A site made of a short strand and its neighbouring loops poses a mixed chemical problem: exposed backbone groups need hydrogen-bond partners, while the leucine, isoleucine and proline side chains among them offer nonpolar surface to cover. Here such a site belongs to a DUF4907 domain-containing protein from Bacteroidaceae.

The target sequence is: MKQTHQASTGILLLMSLCLCFCTGRKMQDRQQLFTCSPFPTAQGYGYVILQGSDTLIYQPFIPAIGGRRTFPTETQAKNTGQLVVQKLSEGKSPTLTREEVQNCLNKNSH

The starting design, a 92-residue minibinder, is: QIELLSKEEQDEFNLRLLREIIKFAKEQGKPLKNALDVQFFAQEYLEKKGKLDKEKMVKYVSKQTGMSKKDVSDIVELYIKNYKEFKKEKQQ

Folding the sequences together gives this model.
């Protein structure tokens, strides 16, 4: 089974390894790539979830803990939004538990 | 009282609902504010009360998030619609 198409193995690795690389088509696991962008708010930081150039979810407040509390640092907002993106890329629930949010806050290195 | 989803079913439902949220956001031409947080508190309400009462769920989520009932309402409506459809499908 060797040498049928070495490109086939490379294509599978590229699809699994290069999730951020856009093909520009409806090959859709790539067009479904979500990214996180932190942003400043009046009281701290939030994040947005993007699909391509589209901003789909605008999250100015810390999820799951209630109230209108913002992330104290940009790094906390980025880490939390990146966990959402990671879960989406793994086909897991994107809804964070309170424990997951707290862990992201505890990793609050600048 | 609504029977709650299993952990595996809940994960599957959350992903399905996210796709519907994204579709709705694209149809609206604007991002949905705090959409996953609204989903979180909608699920919490259902777990605590066992009911899919839109008005009460909207009130609870609005209180928990500090969002207006208007901002919460569309996402809660998506939650309830999709939860009912999901439960119906899993009864097969």
């Amino acid at each position: 089974m060797k040498q049928t198409h070495q490109a086939s193995t490379g294509i599978l690795l590229l699809m699994s390894l290069c999730l951020c690389f856009c093909t520009g088509r409806k090959m859709q696991d790539r067009q479904q790539l979500f990214t996180c962008s932190p942003f400043p708010t009046a009281q701290g930081y939030g994040y947005v979830i993007l699909q391509g150039s589209d901003t789909l979810i605008y999250q100015p407040f810390i999820p799951a803990i209630g109230g209108r509390r913002t992330f104290p640092t940009e790094t906390q907002a980025k880490n939390t939004g990146q966990l959402v993106v990671q879960k989406l890329s793994e086909g897991k629930s994107p809804t964070l538990t309170r424990e997951e949010v707290q862990n992201c806050l505890n990793k609050n290195s600048h | 009282q609504i029977e709650l989803l299993s952990k595996e079913e809940q994960d599957e439902f959350n992903l399905r609902l996210l796709r519907e949220i994204i579709k709705f956001a694209k149809e609206q031409g604007k991002p949905l504010k705090n959409a996953l947080d609204v989903q979180f508190f909608a699920q919490e309400y259902l777990e605590k009360k066992g009911k899919l009462d839109k008005e009460k769920m909207v009130k609870y989520v609005s209180k928990q998030t500090g969002m207006s009932k208007k901002d919460v309402s569309d996402i809660v409506e998506l939650y309830i619609k999709n939860y009912k459809e999901f439960k119906k499908e899993k009864q097969q």

All structures and outcomes that follow are computed, and none has been confirmed by experiment. The binder sets its first two helices and the loop between them against target residues 54–68 and 88–98. Each trial makes replacements in the parent, the best design up to that point.

Trial 1 makes L15→F/E44→V/Q64→M. In the first helix, L15 lies against target G91, K92 and P94; in the second, E44 forms a salt bridge with target R98; in the third, Q64 hydrogen-bonds to target G67, backbone to backbone. The binder is now predicted to bind far less readily. No reliable complex emerges, and although valine cannot keep the salt bridge, the three effects cannot be separated.

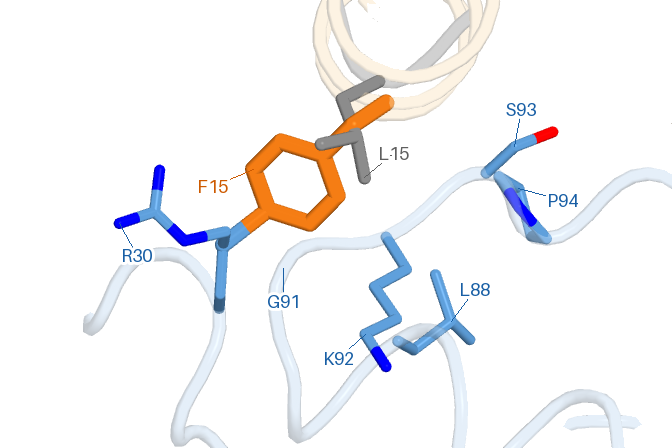
L15→F beside target G91, K92 and P94, with the old side chain gray, the new one orange and target residues blue. In every panel, a dashed line is a polar contact in that particular model; the discussion ignores those that don't recur across predictions.

Trial 2 makes F40→Y in the second helix, where phenylalanine rests on target A64, T95 and R98. Predicted binding deteriorates sharply, and the binder's placement becomes uncertain. The added hydroxyl may be hard to accommodate there.

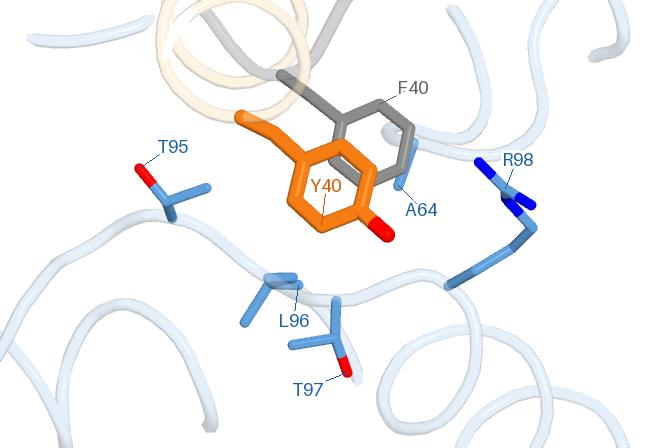
F40→Y near target A64, T95 and R98.

For trial 3, consider L15→N, at the leucine covering target G91, K92 and P94. Modelled binding worsens greatly, leaving no dependable pose. Asparagine is close to leucine in size but polar, which suggests that this patch needs nonpolar cover.

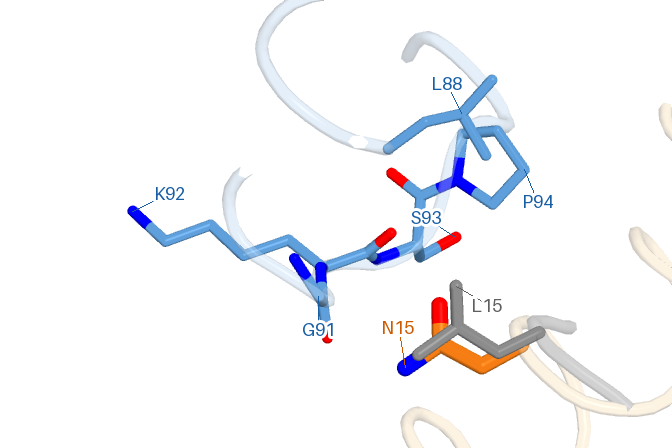
L15→N laid onto the parent's pose, by target G91, K92 and P94.

With F40→E in trial 4, replacing the ring on target A64, T95 and R98, computed binding comes out far weaker. The complex is again poorly defined. A carboxylate might pair with target R98, but partly burying its charge probably costs more than it returns.

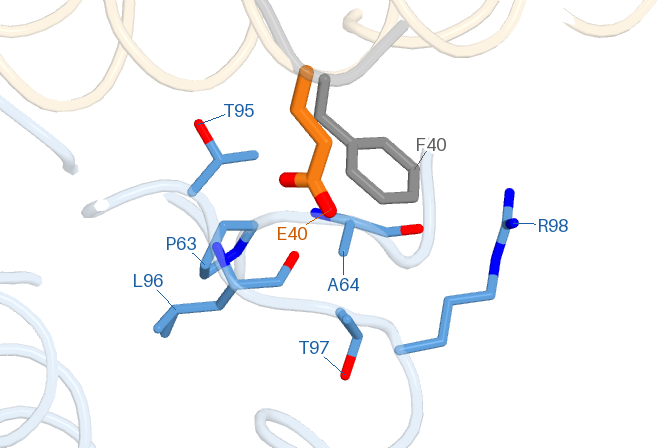
F40→E laid onto the parent's pose, by target A64, T95 and R98.

Trial 5 combines A25→G/L36→Y/F40→Y. A25, in the first helix, grazes target L56; L36, in the second, sits on target I57 and P94; F40 meets target A64, T95 and R98. Predicted affinity decreases. G25 has no stable contact, Y36 keeps the leucine's partners, and Y40 loses target R98. Binder I22 also leaves target F34, and binder K26 leaves target Q51 and L56. The setback is smaller than for F40→Y alone, for reasons the contacts do not reveal.

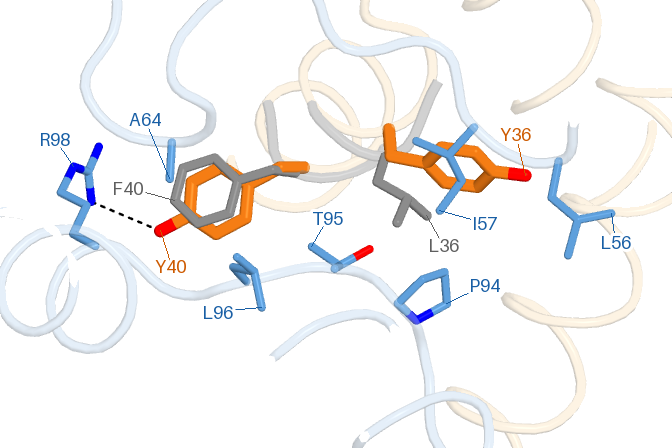
L36→Y and F40→Y among target I57, A64, P94 and T95.

Trial 6 puts F40→D against target A64, T95 and R98, the ring's partners. The binder is expected to bind much less readily and finds no convincing position. As with glutamate, the likely difficulty is an acid taken partly out of water.

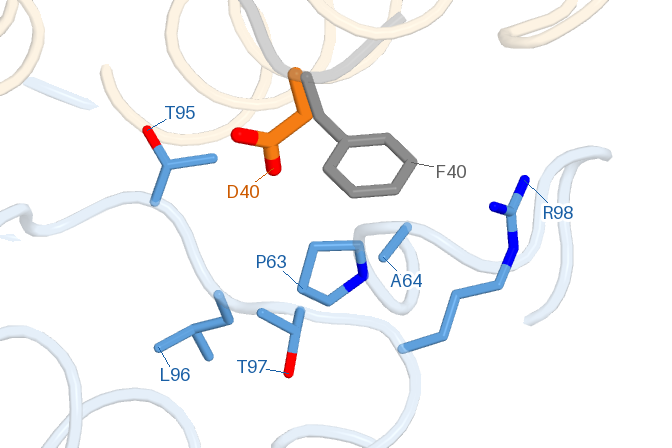
F40→D laid onto the parent's pose, by target A64, T95 and R98.

Trial 7 makes A35→G in the second helix, removing a methyl group that touches target I57. Modelled binding deteriorates. Glycine makes no lasting contact, and although binder L32 now reaches target I57, the first helix loses its hydrogen bond to target S93 and its packing on target L88 and F34. Glycine may both leave a gap and loosen the helix.

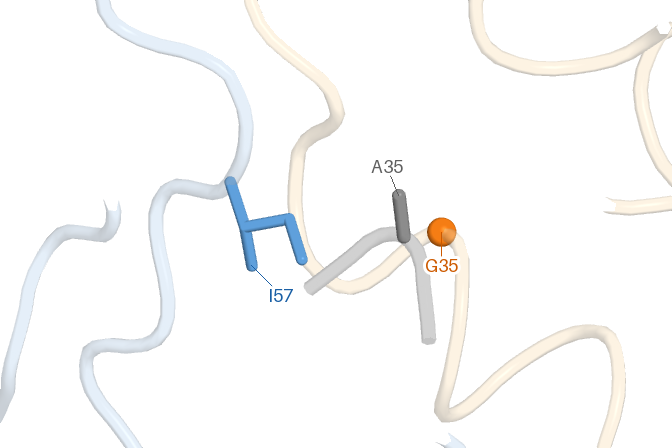
A35→G next to target I57.

In trial 8, consider E44→Q, at the salt bridge to target R98. Predicted binding is far worse, with no trustworthy arrangement of the chains. Glutamine keeps nearly the same shape, so the missing charge is the probable cause, an explanation that also fits valine in trial 1.

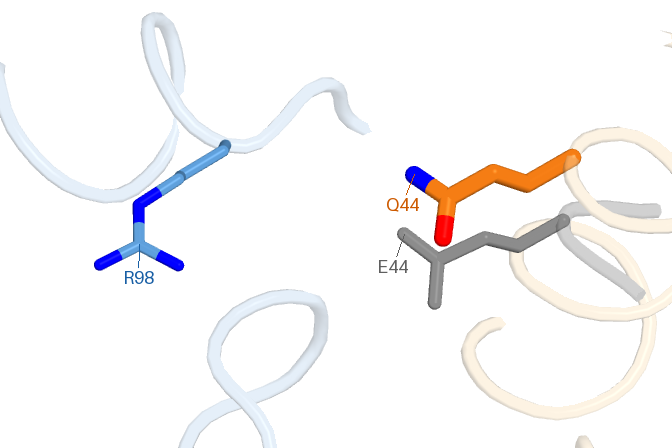
E44→Q opposite target R98.

With N14→D in trial 9, at a first-helix residue that touches and hydrogen-bonds to target S93, computed binding comes out stronger. Aspartate keeps both interactions. Binder D11 gains a hydrogen bond to the backbone of target S93, binder L18 reaches target I57, and binder Q39 settles on target T95. Meanwhile, binder K26 loses its bond to target Q51, and binder L32 its backbone bonds to target L56 and Y58. A carboxylate may accept the serine's hydrogen bond better than an amide does. This design becomes the parent.

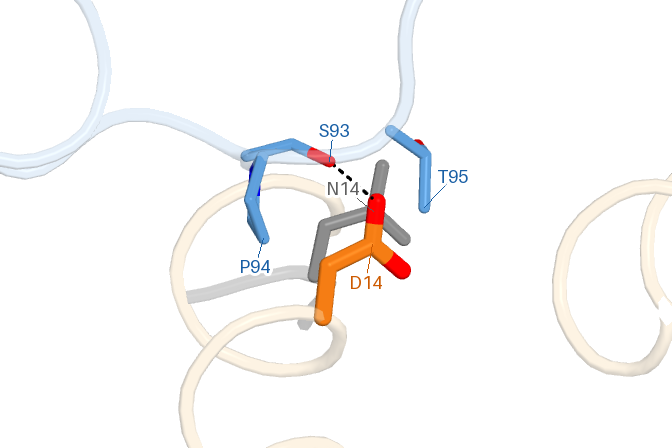
N14→D beside target S93, P94 and T95.

Trial 10 combines I22→Y/K33→P/F40→A. In this parent, first-helix I22 touches target L56, loop residue K33 lies on target Y58 and P60, and F40 meets target A64 and R98. Predicted affinity increases. Y22 spreads across target D54, T55 and L56 and hydrogen-bonds to D54; P33 keeps the lysine's partners; A40 touches target T95. Binder D37 also gains a hydrogen bond to target Q59. Tyrosine's broader contact and proline's rigidity could both help, but no replacement can be credited alone. Position 40 evidently can do without a ring, so the earlier losses there may reflect added polarity. All three replacements are carried forward.

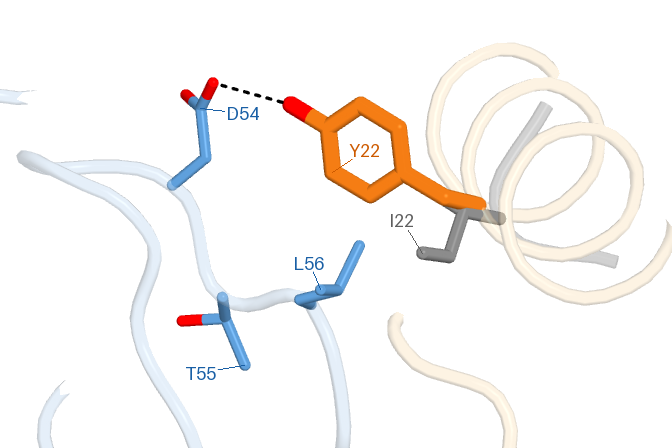
I22→Y along target D54, T55 and L56.

Trial 11 makes N34→S in the loop, where asparagine bonds to target Y58 backbone to backbone and leans on target P60 and F61. The binder is now predicted to bind more readily. Serine retains only the backbone bond, so the contacts do not explain the gain; perhaps a smaller side chain suits the approach to the second helix. S34 joins the parent.

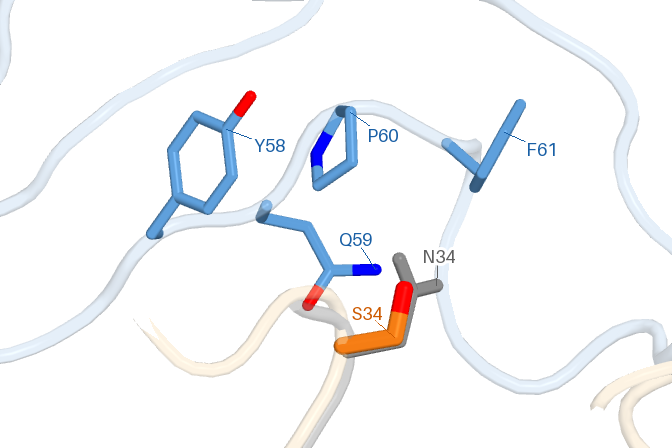
N34→S beside target Y58, P60 and F61.

Trial 12 makes L18→K/L32→Y/D37→E. First-helix L18 covers target L56 and I57, and loop residue L32 brushes target Y58. Second-helix D37 touches target P63 and hydrogen-bonds to target Q59 and the backbone of target A64. Modelled binding deteriorates severely, and no credible pose remains. A charge on the nonpolar strand residues or an overlong acid at 37 could be responsible, but neither is tested alone.

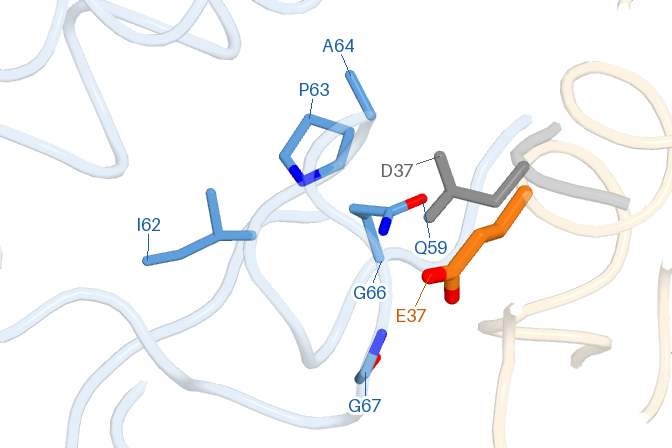
D37→E laid onto the parent's pose, near target Q59, P63 and A64.

For trial 13, consider L15→A, where leucine now covers target G91 and K92. Expected binding worsens greatly. Alanine makes no persistent contact, apparently being too short. Together with the asparagine result, this suggests that the position needs both reach and nonpolar character.

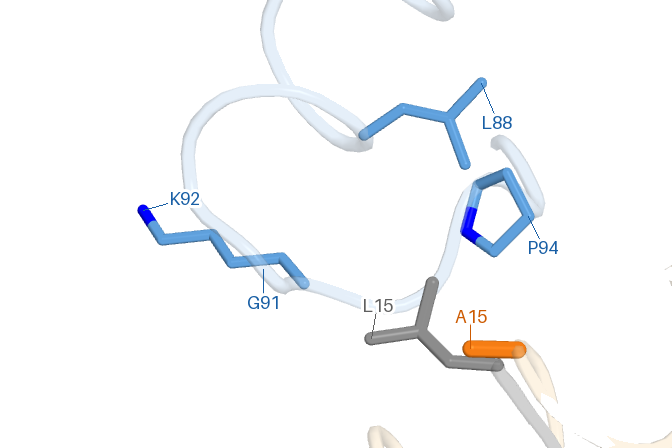
L15→A facing target G91 and K92.

With D14→Y in trial 14, replacing the aspartate bonded to target S93, predicted binding comes out much weaker. Tyrosine lies on target S93 and T95 but forms no hydrogen bond. Extra surface seems a poor substitute for the bond that both asparagine and aspartate supply.

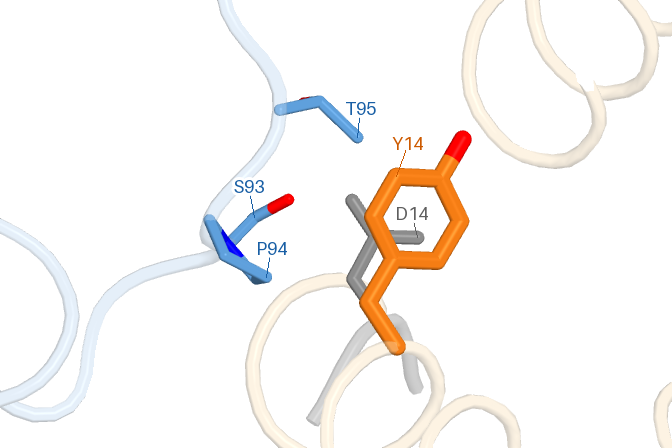
D14→Y over target S93 and T95.

Trial 15 makes I2→L near the binder's amino terminus, which has no regular contact with the target. Computed affinity is essentially maintained. Leucine also stays clear, as suits a conservative change outside the interface, and the parent stands.

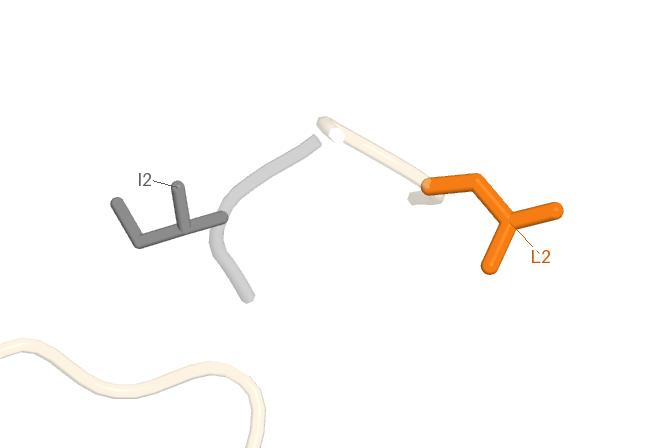
I2→L, with the old binder laid onto the new pose and no target residue close enough to draw.

Trial 16 combines F41→Y/Q64→K/D74→P. Second-helix F41 rests on target G66, binder Q64 bonds through its backbone to target G67, and fourth-helix D74 has no stable target partner. The binder is predicted to bind about as before. Y41 touches target A64 and hydrogen-bonds to the backbone of target A64 and G66. K64 keeps its backbone bond but brings positive charge near target R98, while P74 remains out of contact. The new bonds and the repulsion may cancel; none of these replacements is kept.

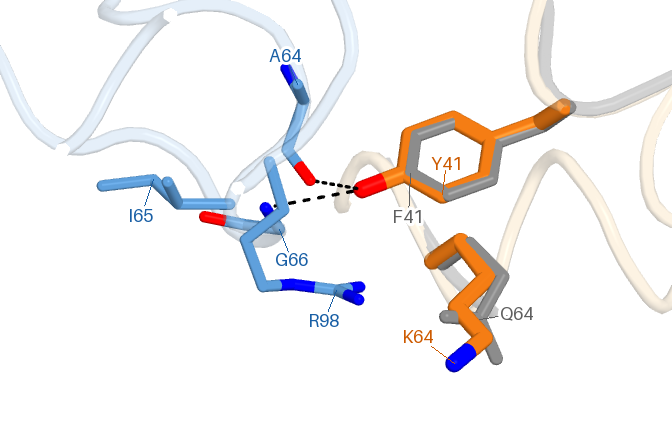
F41→Y and Q64→K near target A64, G66 and R98.

Trial 17 makes G66→F in a binder loop that only skims target R68. Modelled binding holds roughly steady. The ring reaches target F61 and R68, perhaps offsetting a cost of losing glycine's flexibility, and the parent is unchanged.

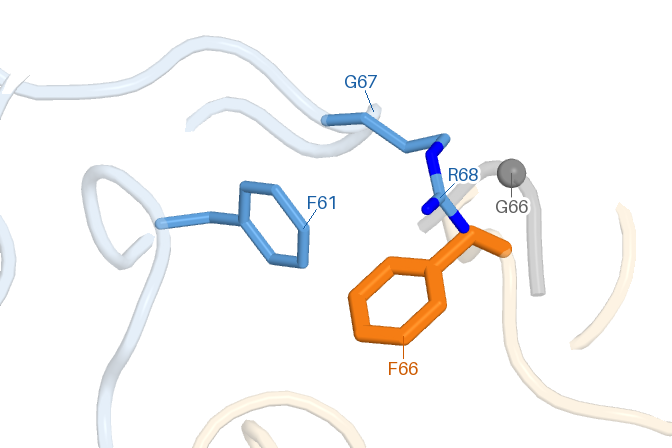
Binder G66→F beside target F61 and R68.

The best design overall comes from trial 11 and carries N14→D/I22→Y/K33→P/N34→S/F40→A. Its interface is modelled with confidence, and it is predicted to bind far better than the starting design.

Its sequence is: QIELLSKEEQDEFDLRLLREIYKFAKEQGKPLPSALDVQAFAQEYLEKKGKLDKEKMVKYVSKQTGMSKKDVSDIVELYIKNYKEFKKEKQQ

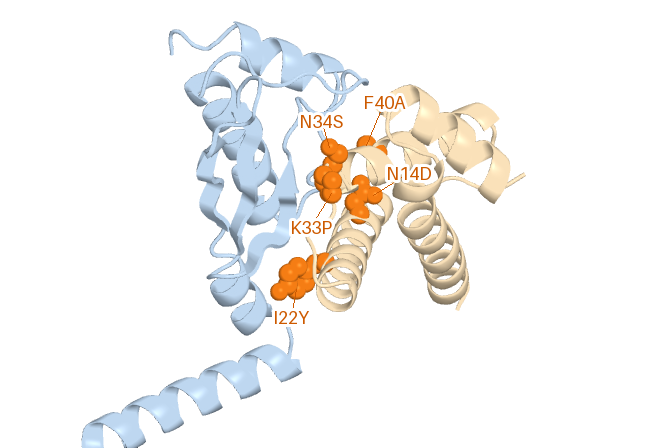
The final complex, with the target pale blue, the binder pale orange and side chains that differ from the start as orange spheres.

For this target, the predictions favor a small hydrogen-bond acceptor, preferably aspartate, at binder position 14 against target S93, with leucine at 15 covering target G91 and K92. Along the target strand, they favor alanine over glycine at binder position 35 and serine over asparagine at 34, whose backbone bonds to target Y58. The best design also covers target L56 and I57 with L18 and L36 and anchors D37 at target Q59 and A64, though these positions are never varied alone. Its Y22, P33 and A40 are supported only as a set. Glutamate is favored at 44, even though its salt bridge to target R98 is not among the final contacts.

The predictions discourage polar or very short side chains at binder position 15, tyrosine at 14, acids or tyrosine at 40, and loss of the negative charge at 44. Added contacts at the rim, as from binder positions 41 and 66, bring no clear predicted gain in these trials.